Minibinder mutants against a Butyrivibrio nitroreductase

The binder covers a mostly helical surface of a nitroreductase from Butyrivibrio. Two target helices present a hydrophobic patch, bordered by charged side chains and loops. Every structure here is computed, and each verdict on binding is a prediction from the modelled interface, not a measurement.

Target sequence: MAGQSAPTDRNRKSARIIFVKEKLVEIYNEALDYLVEKVSKTGSINPLYSSTMRLDAKREEVLWNAEYLVVFIGNKSSLVDAAIAAERMQLEAAALRVGTGYRGDMKEAINNVDDIKEMLGVKNNEEALICFAMGIPDIRYLQPAVKANRKVKYL

Starting 88-residue minibinder: MEELERLLEEFSKDYSPRMRKRMEAVLAFLKKQGVNVNPRFFLQLLKVLAKTKSFDEFVETSYRILYGFGVIKVSFEEYREFIERYAQ

The two are predicted to dock like this:
Amino acid sequence: MAGQSAPTDRNRKSARIIFVKEKLVEIYNEALDYLVEKVSKTGSINPLYSSTMRLDAKREEVLWNAEYLVVFIGNKSSLVDAAIAAERMQLEAAALRVGTGYRGDMKEAINNVDDIKEMLGVKNNEEALICFAMGIPDIRYLQPAVKANRKVKYL
Amino acid sequence: MEELERLLEEFSKDYSPRMRKRMEAVLAFLKKQGVNVNPRFFLQLLKVLAKTKSFDEFVETSYRILYGFGVIKVSFEEYREFIERYAQ
Repeated sequence: MAGQSAPTDRNRKSARIIFVKEKLVEIYNEALDYLVEKVSKTGSINPLYSSTMRLDAKREEVLWNAEYLVVFIGNKSSLVDAAIAAERMQLEAAALRVGTGYRGDMKEAINNVDDIKEMLGVKNNEEALICFAMGIPDIRYLQPAVKANRKVKYL
Repeated sequence: MEELERLLEEFSKDYSPRMRKRMEAVLAFLKKQGVNVNPRFFLQLLKVLAKTKSFDEFVETSYRILYGFGVIKVSFEEYREFIERYAQ
């Protein structure tokens, strides 16, 4: 007979991190479906998300290049710790000349689309707390060196 | 733009000549504006527009999406005039 045990609050104090690469295109397409439907009905975009959503509507490279979506998943009580960890990761990425950018639009989509929650393993008492996109260090690294002292960050 | 043209042709095969013409008008407007878009965004745009039941709904819905995502910046009246003229 299998016993059931609920996670304790201590076991969920820290958000867990998922690096999405293999399923990135599938998750992004589901999120885009949600966001296009939302805008088709409301005609408005959350101002905090609007520039990111507009870039993705025009940027092919966000979907086809090897980009990670980094998702912090946990209880809302872990939001501050997740935000601090996310900022530290983005600073480390910047030191490696890897572009990053917060993705509030993806966070909203994850939290509102059951299929995406299932793909990411988001449980009933959890949510996406922080999402940011992260690139890879390739051509961006070469270009800053050629442009003499100019650093370029990608979103 | 070639990829968007292929997507439109393939997607619109299953829809009425009227709907196809409306979808073609949207792509023609994007070309006029000199704007390219993510092919997957364009496909989702077409999927949403395929559900519309009237010309007015089509024009309003397409404008909401394109303007809301910042793809176009023209007024609704300028957009509507172009779509209406093209899709007649």

The binder meets this surface with helices 3 and 4 and the loop before helix 3. Each mutant is made from and compared with the reference, the best design so far, which at first is the starting design.

With R64M and F69L together, predicted binding is severely impaired. In the reference, both sit on helix 4: R64 hydrogen-bonds to the backbone of target S40, and F69 nestles among target L35, V36, V39, M53 and A57. The mutant cannot be placed reliably on the target, and the effects of the two mutations cannot be separated.

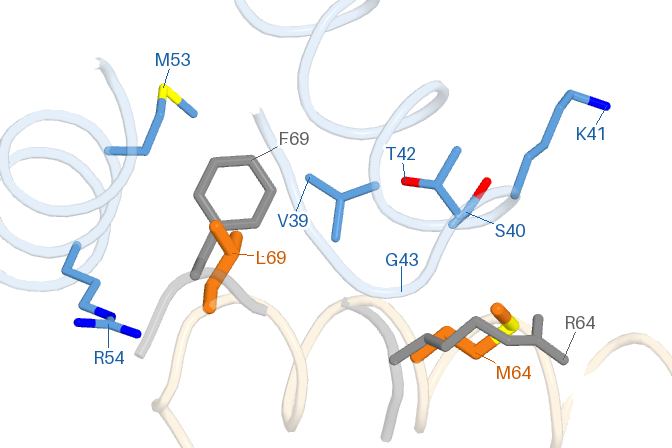
R64M and F69L near target S40, G43 and M53, with old side chains gray, new ones orange and target residues blue. Here and below, any dashes link polar atoms that lie close in one sampled model; the text goes by what most predictions agree on, which may be fewer bonds.

The I65F mutant is predicted to fall far short of the reference. I65, on helix 4, rests against target V36 and S40, whereas the mutant has no dependable bound model. The aromatic ring may be too bulky for this space.

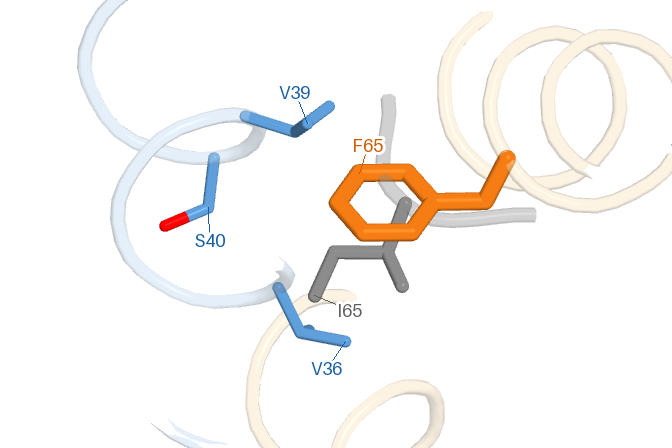
I65F beside target V36, V39 and S40.

The V37T and F69Q mutant shows much poorer predicted binding. Binder V37, in the loop, only grazes target A57 and K58, so replacing the well-packed F69 with a polar amide seems the likelier cause. No reliable complex emerges to check this.

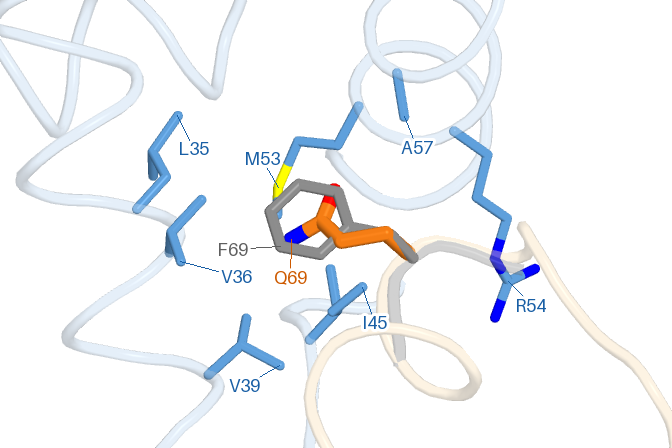
F69Q, laid onto the reference pose, near target V36, V39, M53 and A57.

Under L45A, the interface is expected to become stronger. L45, on helix 3, has no consistent target contact, and alanine just brushes target V36. Binder R40 gains contact with target Y28 and a hydrogen bond to N29, while binder F41 and F69 lose target L32 and L35 respectively. The smaller residue may let the helix settle differently. This mutant becomes the reference.

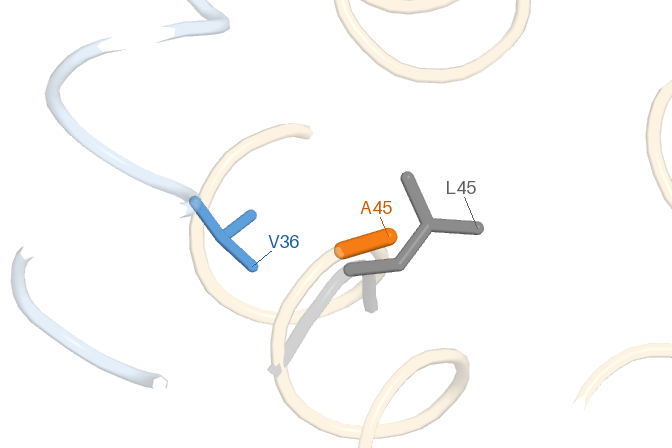
L45A beside target V36.

R40M with F41Y, both on helix 3, greatly impairs modelled binding. Methionine loses the arginine's hydrogen bond to target N29. Where F41 lies against target V36 and A57, tyrosine meets L32, T52 and M53 and hydrogen-bonds to T52. The binder shifts on the target, perhaps to accommodate the hydroxyl, though neither mutation is isolated.

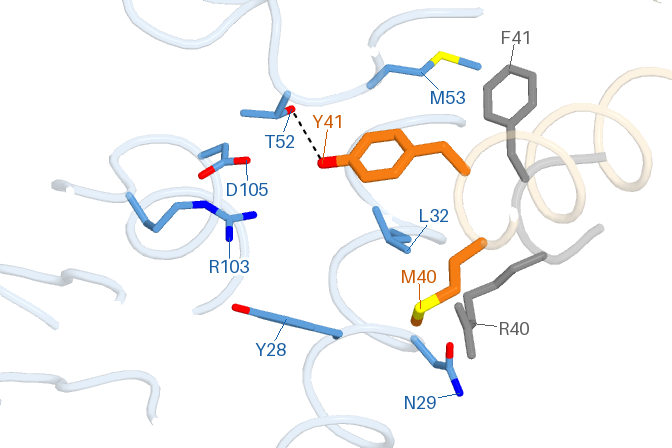
R40M and F41Y near target Y28, N29, L32, T52 and M53.

F69L alone is predicted to underperform the reference. The ring reaches target V36, V39, I45, M53 and A57, but leucine keeps only V39 and M53. Hydrophobicity apparently needs to come with enough breadth to cover this patch.

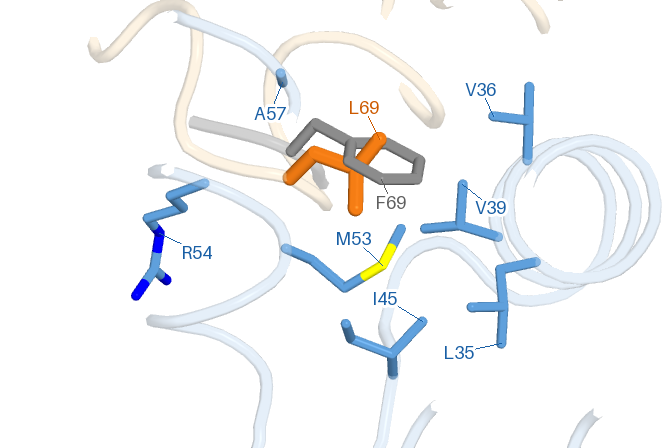
F69L among target V36, V39, I45, M53 and A57.

The V48A mutant shows better predicted binding. Valine on helix 3 presses against target E37, while alanine only skims V36 and E37. Binder N38 gains contact with target K58, and binder P39 loses target E60. Less bulk may again help the helix seat itself. V48A joins L45A in the reference.

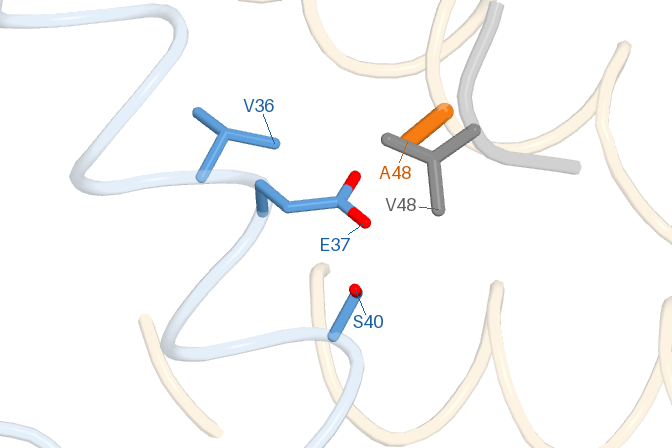
V48A near target V36, E37 and S40.

Under S62G, the modelled interface becomes weaker. Neither residue at this helix 4 position has a lasting target contact, so direct contacts do not explain the result. Glycine may loosen the helix that carries binder R64, I65 and F69.

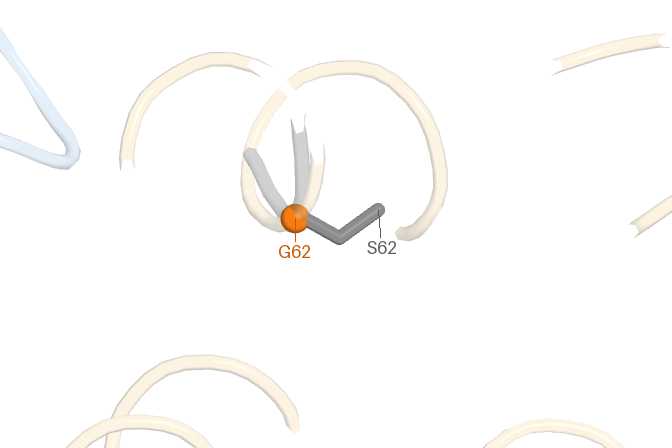
S62G, with no target residue close enough to draw.

In predicted binding, the R64D mutant is badly impaired. Aspartate still touches target G43 but loses both the packing against S40 and the hydrogen bond to its backbone. A short carboxylate probably cannot stand in for a long hydrogen-bond donor at the end of this target helix.

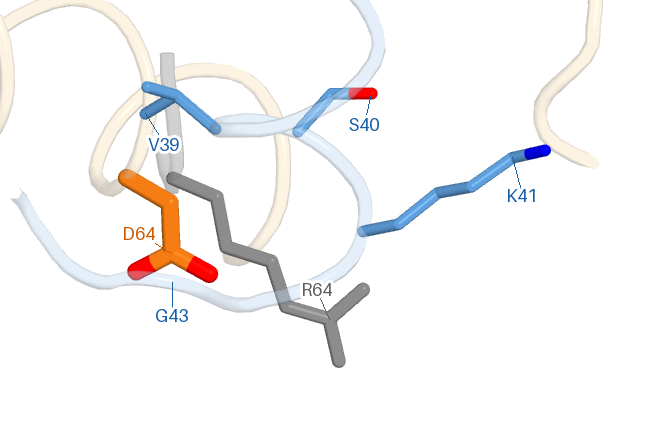
R64D near target S40, K41 and G43.

With A45I and I65N, the binder is expected to underperform the reference by a wide margin. Isoleucine at binder position 45 only brushes target V36, as alanine does. Asparagine at 65 trades packing against target V36 and S40 for a hydrogen bond to S40. That looks a poor exchange, although renewed bulk at 45 may also contribute.

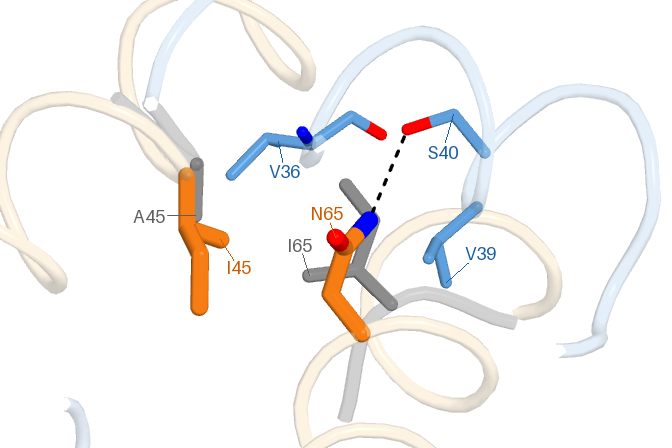
A45I and I65N near target V36, V39 and S40.

The A48I and R64L mutant shows far poorer computed binding. Isoleucine makes fuller contact with target V36, E37 and S40, but the salt bridge from binder K51 to target E37 disappears. Leucine stays against target S40 and G43 without the backbone hydrogen bond. Added packing seems not to repay these polar losses, and either mutation could be responsible.

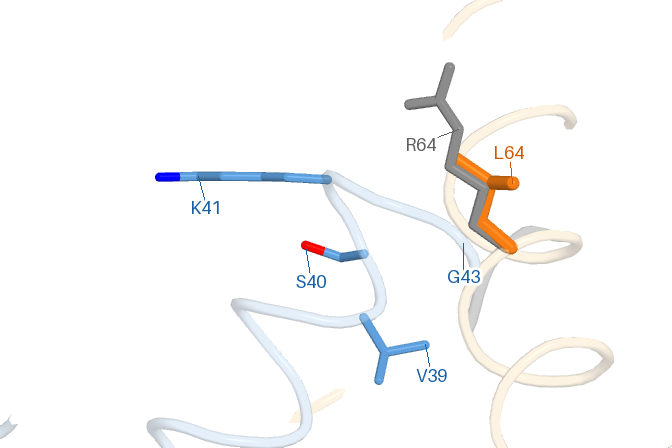
R64L near target S40, K41 and G43.

Under N38S and Q44S, the interface is predicted to strengthen. In the binder loop, S38 keeps the hydrogen bonds to the backbone of target D56 and A57 but gives up the one to R59. On helix 3, S44 retains the glutamine's contacts with target L32, D33 and V36 and adds a hydrogen bond to D33. Binder R40 also gains a salt bridge to target D33 and a hydrogen bond to the N29 backbone. Neither serine can be credited alone, and both enter the reference.

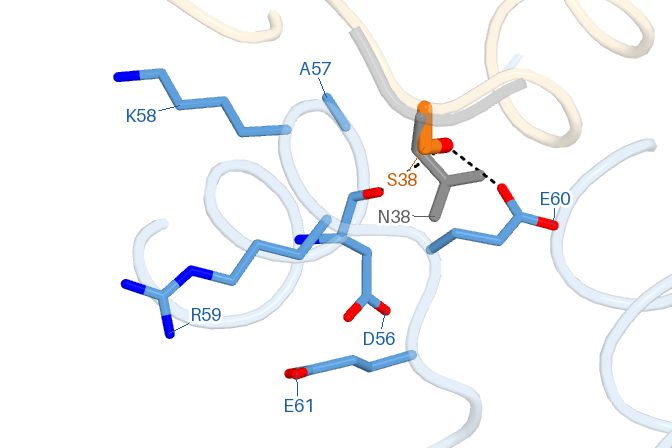
N38S beside target D56, A57, R59 and E60.

S44D leaves predicted binding sharply impaired. Serine hydrogen-bonds to target D33, and aspartate would bring a negative charge up to that carboxylate. Repulsion is plausible, although the mutant yields no trustworthy bound structure.

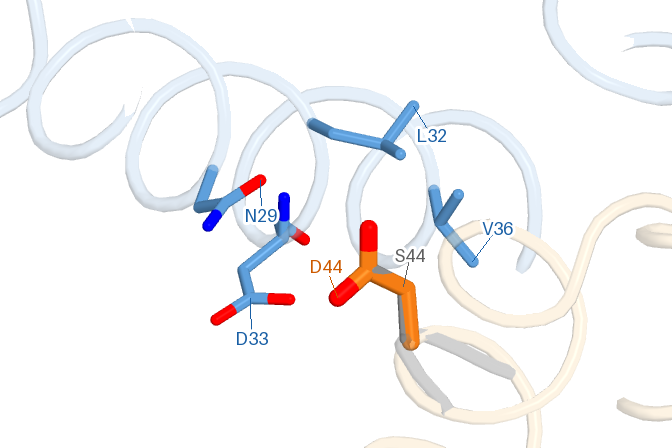
S44D, laid onto the reference pose, near target L32, D33 and V36.

The R40A mutant is predicted to perform much like the reference, which is kept. Alanine only grazes target N29 and L32, losing the hydrogen bonds and the D33 salt bridge. These contacts appear dispensable, or are perhaps offset by a new hydrogen bond from the backbone of binder G70 to target K58.

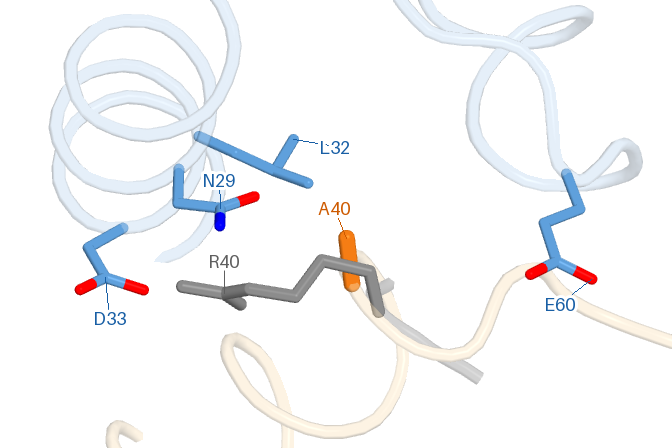
R40A near target N29, L32, D33 and E60.

The S44M mutant shows essentially unchanged predicted binding and is not carried forward. Methionine loses the hydrogen bond to target D33 but extends its packing to N29, while binder R40 moves its salt bridge from target D33 to E60. Position 44 therefore seems to require neither small size nor a hydroxyl.

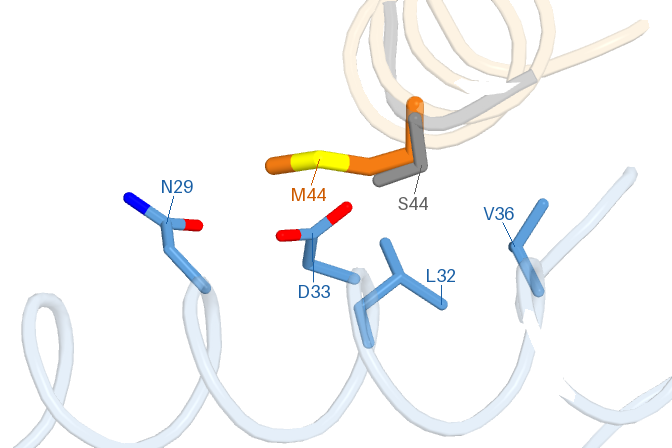
S44M near target N29, L32, D33 and V36.

Under F69Q alone, the computed interface becomes much weaker. Of the hydrophobic target residues around the ring, glutamine retains only M53. The loss is larger than with leucine in an earlier reference, consistent with a site that favors both breadth and nonpolar character.

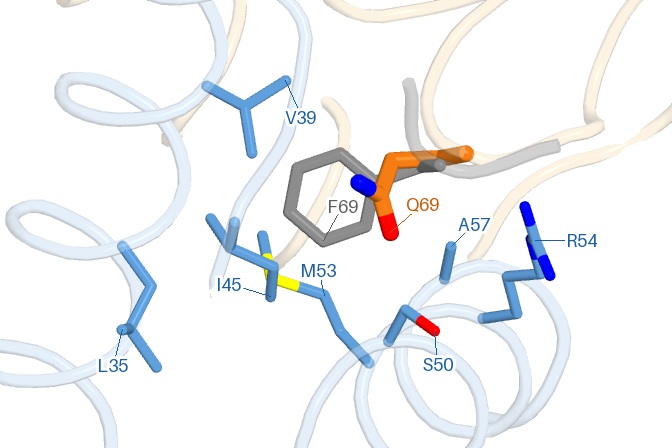
F69Q among target V39, I45, M53 and A57.

With R40D, predicted binding is heavily impaired. The reference arginine pairs with target D33 and lies near E60, and the mutant finds no convincing position on the target. Since alanine is tolerated, repulsion from these acids is a better explanation than loss of the arginine.

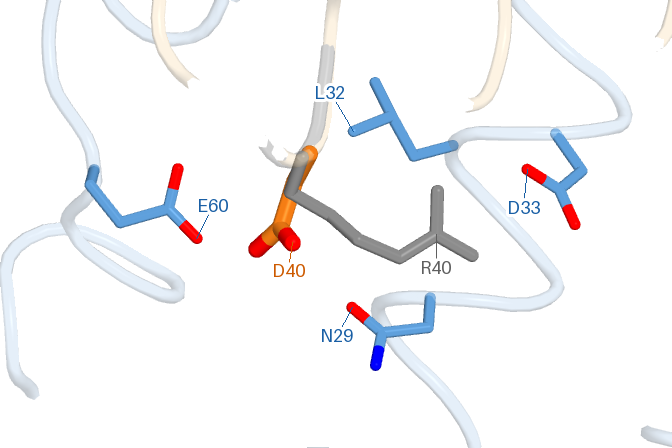
R40D, laid onto the reference pose, near target N29, D33 and E60.

The K47D mutant is predicted to trail far behind the reference. K47, on helix 3, forms a salt bridge with target D33, whereas aspartate holds no stable target contact. Hydrogen bonds from binder S38 to target D56 and from binder R40 to target N29 also go, suggesting that the charge reversal disturbs more than its own site.

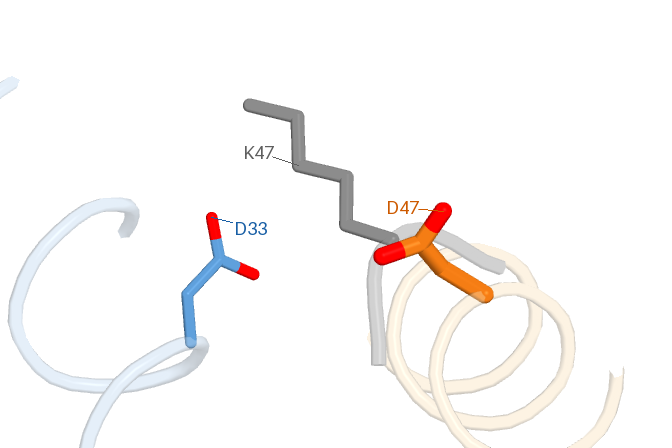
K47D beside target D33.

The best design overall carries N38S, Q44S, L45A and V48A. It is predicted to bind far better than the starting design, and its interface is modelled with confidence.

Final sequence: MEELERLLEEFSKDYSPRMRKRMEAVLAFLKKQGVNVSPRFFLSALKALAKTKSFDEFVETSYRILYGFGVIKVSFEEYREFIERYAQ

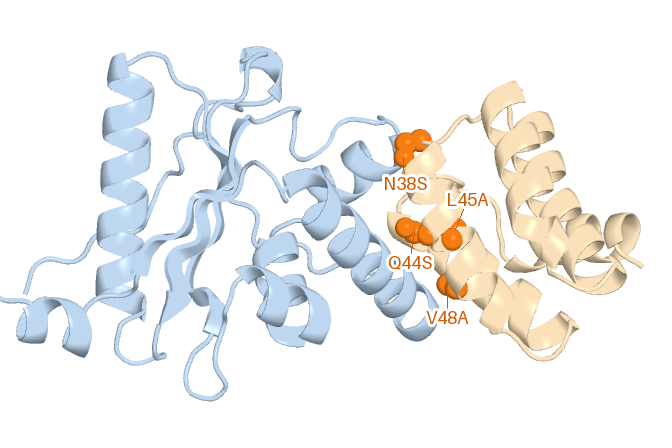
The final complex, with the target pale blue, the binder pale orange and side chains that differ from the start as orange spheres.

The predictions favor a binder anchored by helix 4, with phenylalanine at 69 on the hydrophobic patch, isoleucine at 65 against target V36 and S40, and arginine at 64 reaching the S40 backbone. On helix 3 they favor alanine at 45 and 48 and lysine at 47 opposite target D33. The best model also pairs binder K51 with target E37, rests binder F41 on target V36 and A57, and ties loop residue S38 to the target backbone. Binder positions 40 and 44 are more permissive, accepting arginine or alanine and serine or methionine respectively. The predictions disfavor aspartate at 40, 44, 47 or 64, a smaller or polar residue at 69, an aromatic ring at 65, and glycine at 62.